# Side-chain edits in an antibody Fv against a rhodanese domain-containing protein

## The starting design

The starting design was an antibody Fv modelled against a rhodanese domain-containing protein from Actinomycetota. All structures and effects on binding were computed, and none was measured.

Target sequence: MALGINNSPSIEPEQLEKLIQDGFKLIDVREQDEWNAGHHKSAEHIPMGMITDNMNKFKDSEKYIFVCRSGARSGRVTNFIASQDIESYNLSGGMKELQNFTEKIFNSEGNPGQII

Starting design: VH: EVQLVQSGAEVKKPGSSVKVSCKASGYTFDLYPYHWVRQAPGQGLEWIGYILEFLDVTKYAQKFQGRVTLTSDKSTSTAYMELSSLRSEDTAVYYCARGGGRNQALAVWGQGTTVTVSS VL: DIQMTQSPSSLSASVGDRVTITCRASEHIENYLSWYQQKPGKVPKLLIYNAKKLQEGVPSRFSGSGSGTDFTLTISSLQPEDVATYYCQHNYNSPLTFGQGTRLEIK

Backbone model:
């Protein structure tokens, strides 16, 4: 099996801003309420249950970083997307860790957000 | 290379349930969505839903919500569709089909299972 | 839900004719559209995906065009084995609805 636990590539939160500047796409796979409470300004929202419906939108020419609250859900998504030969990485520690490395966390009203 | 083999024809009474199986000759069974599509006699194709075990995702057309349950068992590489509270208009051929890797186009189809609901 | 409307419902054409079948989506679906062929008594077969991409093993006389809401399946030179019902289906979001089908016959 090509998708063993150690086959899921990850990036650390302190790398995120540079990778976004390099063109990596950040995808937040948390539920709508989690997203509304606080999310990274540069993220696109695709809840994990909608990933399959959105498979056609992932491009071979793009590189993706998936994030959830702690990294568990997004690790599963990363392994799934990688099984389709699309370059993807899991954000280690999720939004919980990321919030300590950036000031770009906003709620859906545009105010400082909270990771729930 | 990938084949989908469905269980045999069923004759059911109104109000009962039917469970159709779809066995994949697959090694990464849980990584592909398995769709269910039906076709009533002389009618077109009707999408029912899909299941993707790897992500625990199940989707249903609203028409079937509450009456259909999609499950799977990766240990036997088998997807299941159970339809309850059967009516005569549920008489149809029921197909399973596998979504593609990078798209939801249905590239692999089972042979179909005829379900007849009659008094 | 997105409805898919095909036209015509049926048609007859001669071997060698250029045949065109259309499919209209009730909402913009970008290029997330597939075409299927179902010959009498057979299971459906994928012909075209992503509106224009030919599935492996499908004859080159089949082609797809369009984006957004209006899509076309074209058979450049009709062959006897092309007698079938043709379906479009979107895969933009769930539910992944089919068109009602177009029955194609040979005169």
């Amino acid at each position: 099996m090509a998708l063993g636990i150690n086959n899921s590539p990850s990036i650390e939160p302190e790398q995120l801003e540079k990778l976004i500047q390099d063109g990596f796409k950040l995808i937040d796979v948390r539920e709508q309420d989690e997203w509304n409470a606080g999310h990274h300004k540069s993220a696109e929202h695709i809840p994990m249950g909608m990933i399959t419906d959105n498979m056609n939108k992932f491009k071979d020419s793009e590189k993706y970083i998936f994030v959830c609250r702690s990294g568990a859900r997004s690790g599963r998504v990363t392994n799934f997307i990688a099984s389709q030969d699309i370059e993807s990485y899991n954000l280690s520690g999720g939004m919980k860790e990321l919030q300590n490395f950036t000031e770009k966390i906003f709620n859906s009203e545009g105010n400082p957000g909270q990771i729930i | 290379e990938v084949q989908l083999v469905q269980s045999g024809a069923e004759v059911k009474k109104p109000g009962s349930s039917v469970k159709v199986s779809c066995k994949a000759s697959g090694y990464t069974f849980d990584l592909y969505p398995y769709h269910w599509v039906r076709q009533a006699p002389g009618q077109g194709l009707e999408w029912i839903g899909y299941i993707l075990e790897f992500l625990d995702v199940t989707k249903y057309a609203q028409k079937f919500q509450g009456r259909v349950t999609l499950t799977s068992d990766k240990s036997t590489s088998t997807a299941y569709m159970e339809l309850s509270s059967l009516r005569s208009e549920d008489t149809a051929v029921y197909y399973c089909a596998r979504g593609g890797g990078r798209n939801q186009a249905l590239a692999v189809w089972g042979q179909g299972t005829t379900v007849t609901v009659s008094s | 839900d997105i409805q898919m409307t095909q036209s015509p419902s049926s048609l007859s054409a001669s071997v060698g004719d250029r045949v065109t079948i259309t499919c209209r989506a009730s909402e913009h679906i970008e290029n997330y559209l597939s075409w299927y062929q179902q010959k009498p008594g057979k299971v459906p077969k994928l012909l075209i995906y992503n509106a224009k991409k030919l599935q492996e093993g499908v004859p080159s006389r089949f082609s797809g065009s369009g984006s957004g809401t209006d899509f076309t399946l074209t058979i450049s030179s009709l062959q006897p084995e092309d007698v079938a019902t043709y379906y479009c289906q979107h895969n933009y979001n769930s539910p992944l609805t089919f068109g009602q089908g177009t029955r194609l016959e040979i005169k």

Numbering is sequential along each chain; binder residues are marked VH or VL, and unmarked residues belong to the target.

The Fv sat across two helical stretches of the target. In CDR-H2, VH Leu55 lay against Met48, Ile51, Arg76, Val77 and Phe80, with VH Leu52 and VH Phe54 also meeting Phe80, while VH Asp56 formed a salt bridge with Arg76. VH Arg102 of CDR-H3 reached Asp60 and Gln84, and VL contacted Asp53, Asn56 and Lys57. Each trial edited the working design, the best one up to that point, and was compared with it.

## VH Tyr50Ala

VH Tyr50Ala was predicted to impair binding severely. This CDR-H2 tyrosine had rested against Thr52 and hydrogen-bonded to Asp53. Alanine offered neither ring nor hydroxyl, and the complex could no longer be modelled reliably.

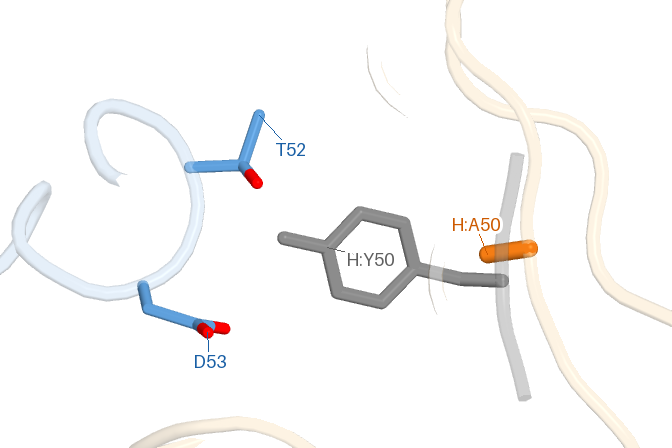
VH Tyr50Ala beside Thr52 and Asp53, with the old side chain in gray, the new one in orange and target residues in blue. Each close-up shows one of several predicted models, with close polar atoms joined by dashes; the discussion ignores those that don't recur across predictions.

## VH Tyr50Phe

The calculation strongly disfavored VH Tyr50Phe, again leaving the pose uncertain. Phenylalanine retained the ring but could not hydrogen-bond to Asp53, which suggested that bulk alone was insufficient and the hydroxyl mattered. Tyrosine stayed.

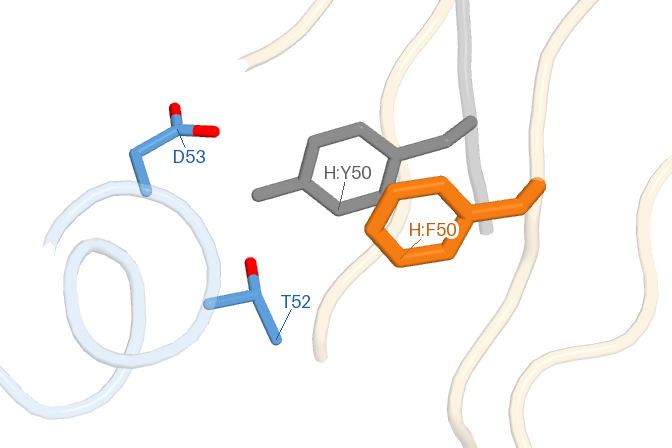
VH Tyr50Phe with Thr52 and Asp53.

## VH Leu52Val and VL Asn93Lys

Together, VH Leu52Val and VL Asn93Lys were predicted to impair binding. The leucine had spanned Thr52 and Phe80, whereas the CDR-L3 asparagine only grazed Asp53. Valine may have been too short, but no dependable pose emerged and the two effects could not be separated.

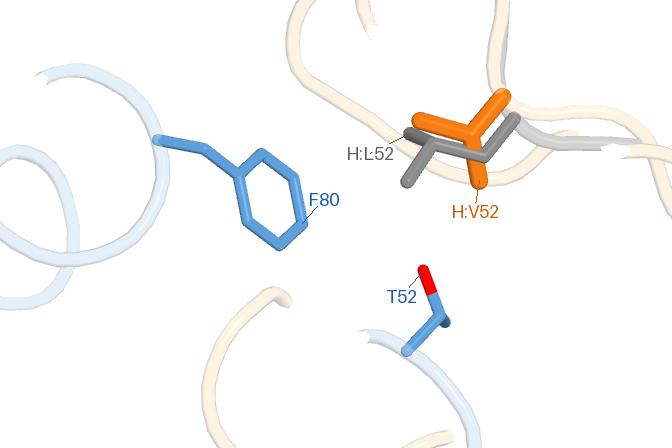
VH Leu52Val with Thr52 and Phe80.

## VL Tyr32His

VL Tyr32His left predicted binding about the same. The smaller CDR-L1 ring still lay against Asn56 and Lys57, so either aromatic group apparently served. A new backbone hydrogen bond between VL Asn91 and Asn56 brought no net benefit, and tyrosine was retained.

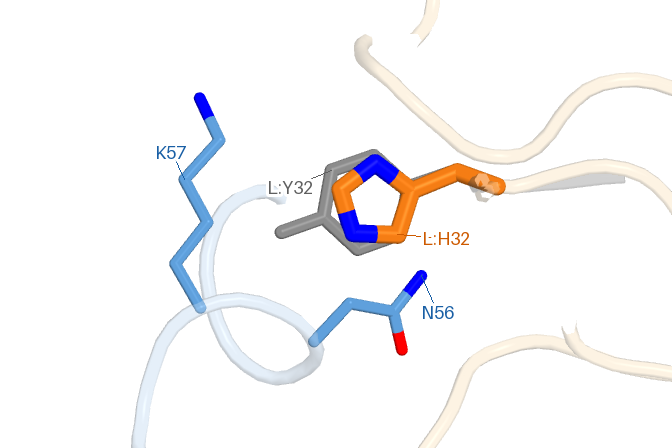
VL Tyr32His with Asn56 and Lys57.

## VH Phe54Ile and VH Gly101Asn

The pair VH Phe54Ile and VH Gly101Asn was favored by the calculation and entered the working design. Phenylalanine had contacted Arg76, Asn79 and Phe80; isoleucine kept only Arg76, without the backbone hydrogen bond. In CDR-H3, asparagine made only marginal contact, as glycine had. The pose shifted, with VH Tyr50 moving its hydrogen bond from Asp53 to Thr52 and VH Arg102 its salt bridge from Asp60 to Asp85. The local contacts did not explain the gain, and neither edit could be credited alone.

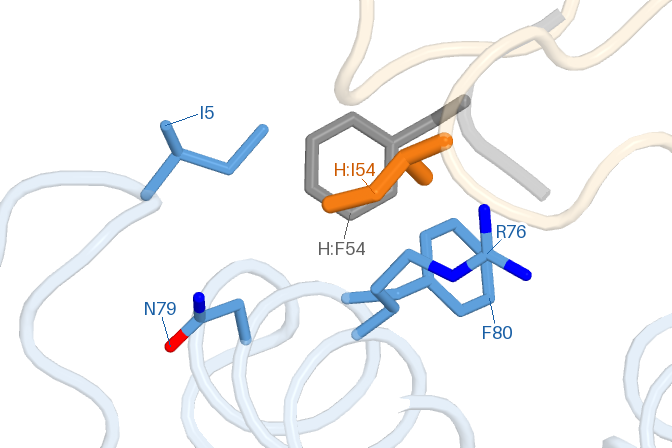
VH Phe54Ile with Arg76, Asn79 and Phe80.

## VH Asp30Trp and VH Leu55Val

Combining VH Asp30Trp with VH Leu55Val was predicted to impair binding greatly, and no reliable placement was found. The CDR-H1 aspartate had no lasting target contact, but the leucine had occupied the largely nonpolar patch around Met48, Ile51, Val77 and Phe80. Valine plausibly underfilled it, although the bulky tryptophan may also have interfered.

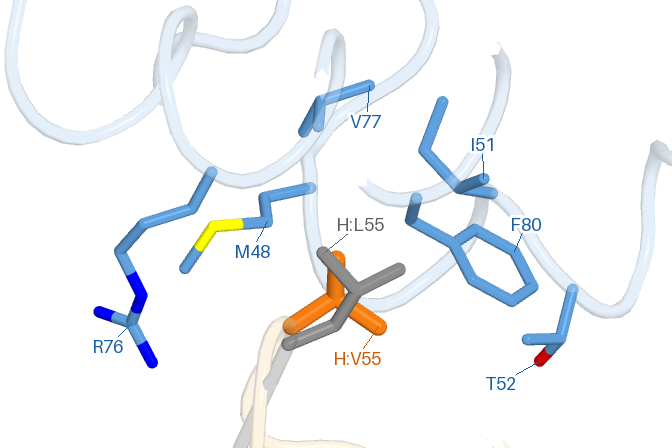
VH Leu55Val with Met48, Ile51, Arg76, Val77 and Phe80.

## VH Leu52Tyr and VH Asn103Tyr

VH Leu52Tyr with VH Asn103Tyr was heavily disfavored by the calculation. The leucine had touched Phe80, and the CDR-H3 asparagine had made a backbone hydrogen bond to Gln84. Either large ring might have crowded the interface, but the pose was too uncertain to tell.

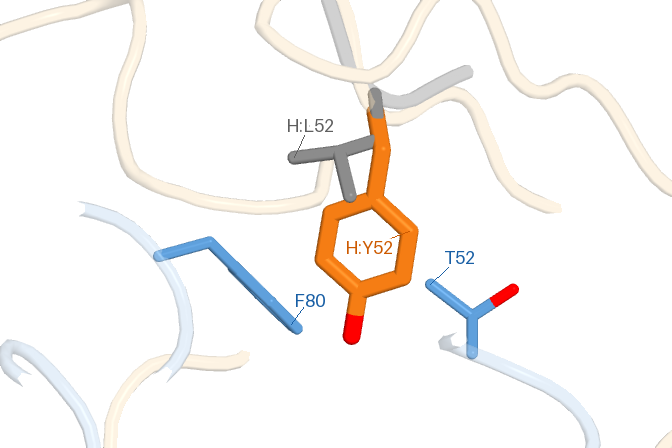
VH Leu52Tyr with Thr52 and Phe80.

## VH Val57Ile

VH Val57Ile was predicted to improve binding and was carried forward. Valine had contacted Gly49; isoleucine, one carbon larger, also reached Thr52. Because glycine leaves the helix surface open, the extra carbon probably filled spare room. Elsewhere, VH Arg102 regained its salt bridge with Asp60 and made a backbone hydrogen bond to Gln84, while VL Glu30 hydrogen-bonded to Asn56.

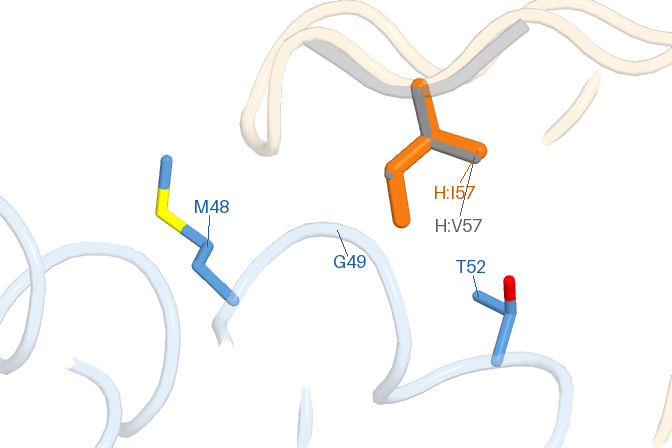
VH Val57Ile with Met48, Gly49 and Thr52.

## VH Ile54Arg

The calculation disfavored VH Ile54Arg. By this stage, isoleucine lay against both Arg76 and Phe80 and made the backbone hydrogen bond to Arg76. Arginine kept that bond and the Phe80 contact but lost the packing against Arg76, perhaps through repulsion between like charges. VH Leu55 also lost Val77, and VH Ile57 lost Thr52.

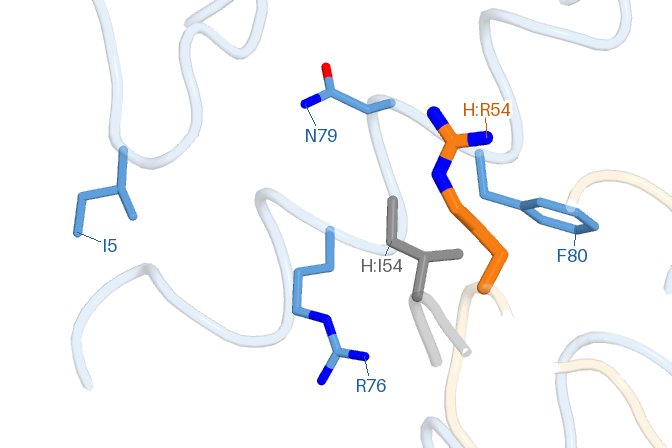
VH Ile54Arg with Arg76, Asn79 and Phe80.

## VH Leu31Tyr and VH Ile54Asp

Introducing VH Leu31Tyr and VH Ile54Asp was predicted to impair binding sharply. In CDR-H1, tyrosine exchanged the leucine's contact with Ile5 for packing and a hydrogen bond at Asn79. Aspartate stayed against Arg76 but formed no salt bridge and lost Phe80. The pose shifted, breaking hydrogen bonds to Gln84, Asn56 and Asp53. Taken with the arginine result, this suggested that VH position 54 preferred a nonpolar side chain, though the tyrosine may have shared responsibility.

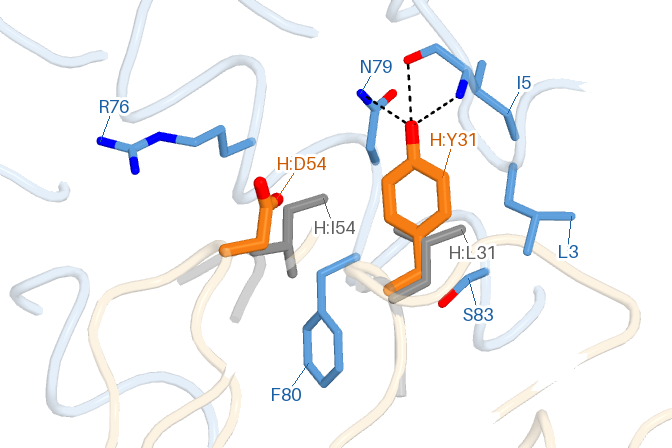
VH Leu31Tyr and VH Ile54Asp with Ile5, Arg76, Asn79 and Phe80.

## VH Leu55Ile and VH Gln104Tyr

VH Leu55Ile plus VH Gln104Tyr was disfavored by the calculation. Isoleucine touched the same residues as leucine, and the CDR-H3 tyrosine packed against Thr52, which glutamine had only brushed. These contacts did not account for the loss; isoleucine's different branching or the added ring may have fitted less well.

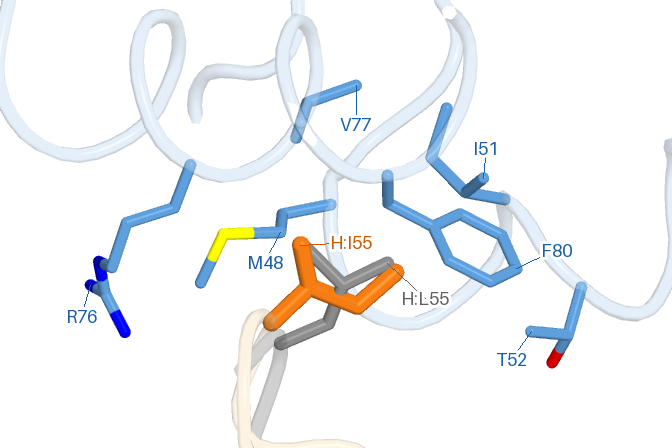
VH Leu55Ile with Met48, Ile51, Arg76, Val77 and Phe80.

## VH Asp30Glu

VH Asp30Glu made no appreciable difference to predicted binding and was not kept. Neither acidic side chain held a steady contact with the target.

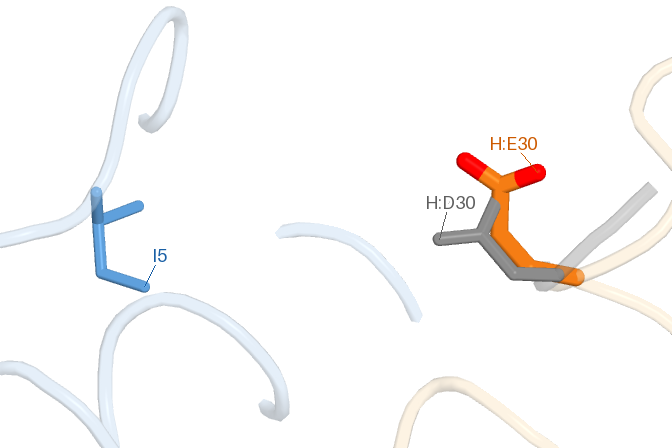
VH Asp30Glu near Ile5.

## VH Asp56Glu

With VH Asp56Glu, predicted binding was essentially unchanged. The longer side chain preserved the salt bridge with Arg76, suggesting tolerance for either carboxylate, although VH Arg102 lost its backbone hydrogen bond to Gln84. Aspartate remained.

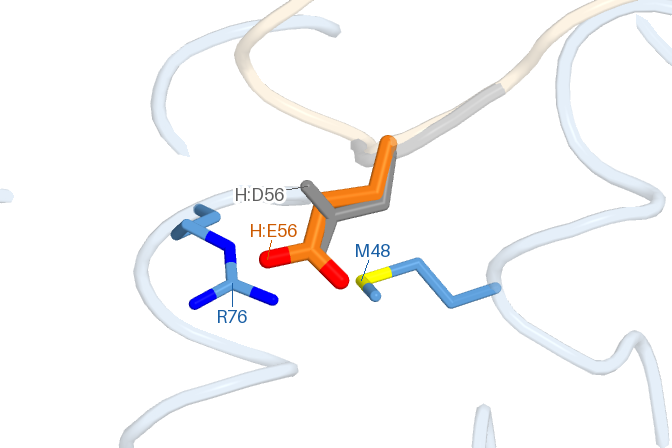
VH Asp56Glu with Met48 and Arg76.

## VH Asn101Lys

VH Asn101Lys was favored by the calculation and joined the working design. Asparagine had scarcely reached Gln84, whereas lysine lay along Phe80 and Gln84 and hydrogen-bonded to Ser83. Its length probably suited this helix, supplying both a hydrocarbon stretch for packing and a polar tip.

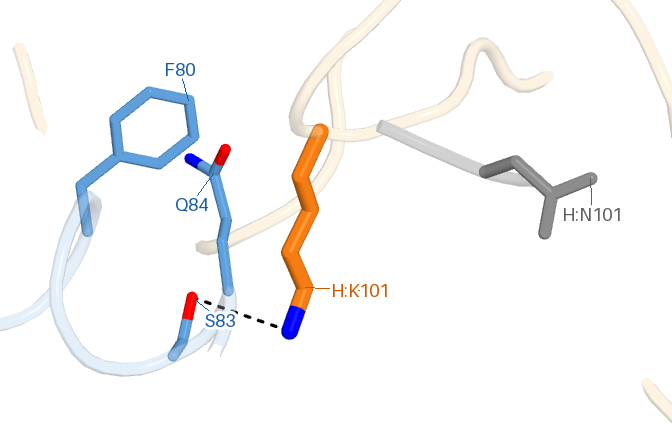
VH Asn101Lys with Phe80, Ser83 and Gln84, the old binder laid onto the new pose.

## VH Asp30Glu alongside VH Lys101

Repeated on the updated working design, VH Asp30Glu was again neutral in the calculation. The position still did not engage the target, and aspartate was kept.

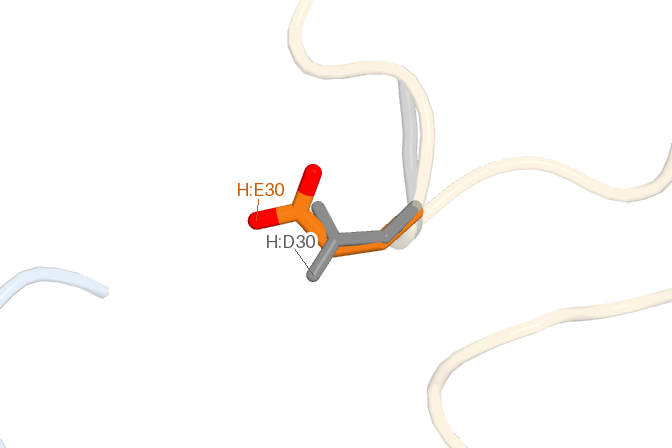
VH Asp30Glu, with no target residue close enough to be drawn.

## VH Pro33Leu, VH Gly100Glu and VL Tyr32Trp

VH Pro33Leu, VH Gly100Glu and VL Tyr32Trp together were predicted to improve binding and were adopted. In CDR-H1, proline no longer had a steady contact, but leucine reached Thr52 and Phe80. Tryptophan kept the tyrosine's contact with Asn56 and extended to Met55. The CDR-H3 glutamate, like glycine, stayed clear of the target. At Asn56, a backbone hydrogen bond from VL Tyr92 replaced the bond from VL Glu30. Broader nonpolar packing was a plausible cause of the gain, but no edit was tested alone.

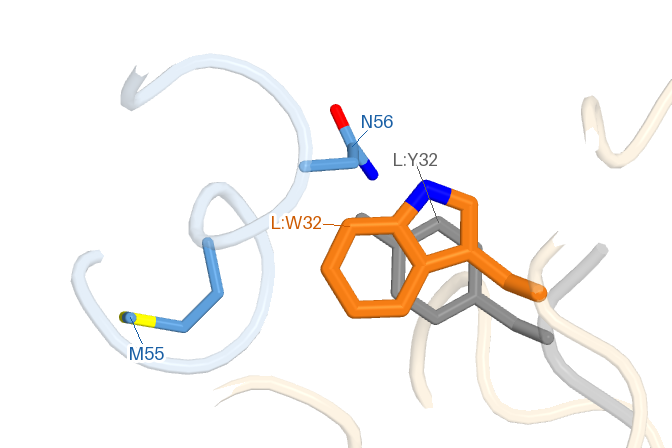
VL Tyr32Trp with Met55 and Asn56.

## The final design

This last design was the best overall, with a confidently modelled interface and predicted binding far better than at the start. It carried VH Pro33Leu, VH Phe54Ile, VH Val57Ile, VH Gly100Glu, VH Gly101Lys and VL Tyr32Trp.

Final design: VH: EVQLVQSGAEVKKPGSSVKVSCKASGYTFDLYLYHWVRQAPGQGLEWIGYILEILDITKYAQKFQGRVTLTSDKSTSTAYMELSSLRSEDTAVYYCARGEKRNQALAVWGQGTTVTVSS VL: DIQMTQSPSSLSASVGDRVTITCRASEHIENWLSWYQQKPGKVPKLLIYNAKKLQEGVPSRFSGSGSGTDFTLTISSLQPEDVATYYCQHNYNSPLTFGQGTRLEIK

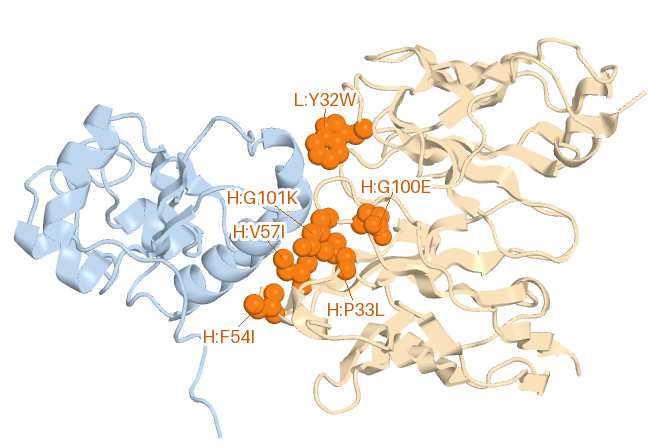
The whole final complex, with the target in pale blue, the binder in pale orange and side chains that differ from the start as orange spheres.

## What the target wanted from a binder

The predictions favored an aliphatic core around Phe80, with VH Leu55 extending to Met48, Ile51 and Val77, flanked by VH Leu33, VH Leu52 and VH Ile54, and with VH Ile57 covering Gly49 and Thr52. Around it, they favored the hydroxyl of VH Tyr50 near Thr52 and Asp53, either acid at VH position 56 facing Arg76, and long VH Lys101 reaching Ser83 and Gln84. VH Arg102 at Asp60, VH Lys59 and VL Ser94 at Asp53, and an aromatic residue at VL position 32 against Asn56 completed the modelled interface.

The clearest changes to avoid were removing the hydroxyl of VH Tyr50 and placing arginine at VH position 54. Aspartate there and replacements of VH Leu52 or VH Leu55 were also disfavored, but only as parts of paired edits, so their individual costs remained uncertain.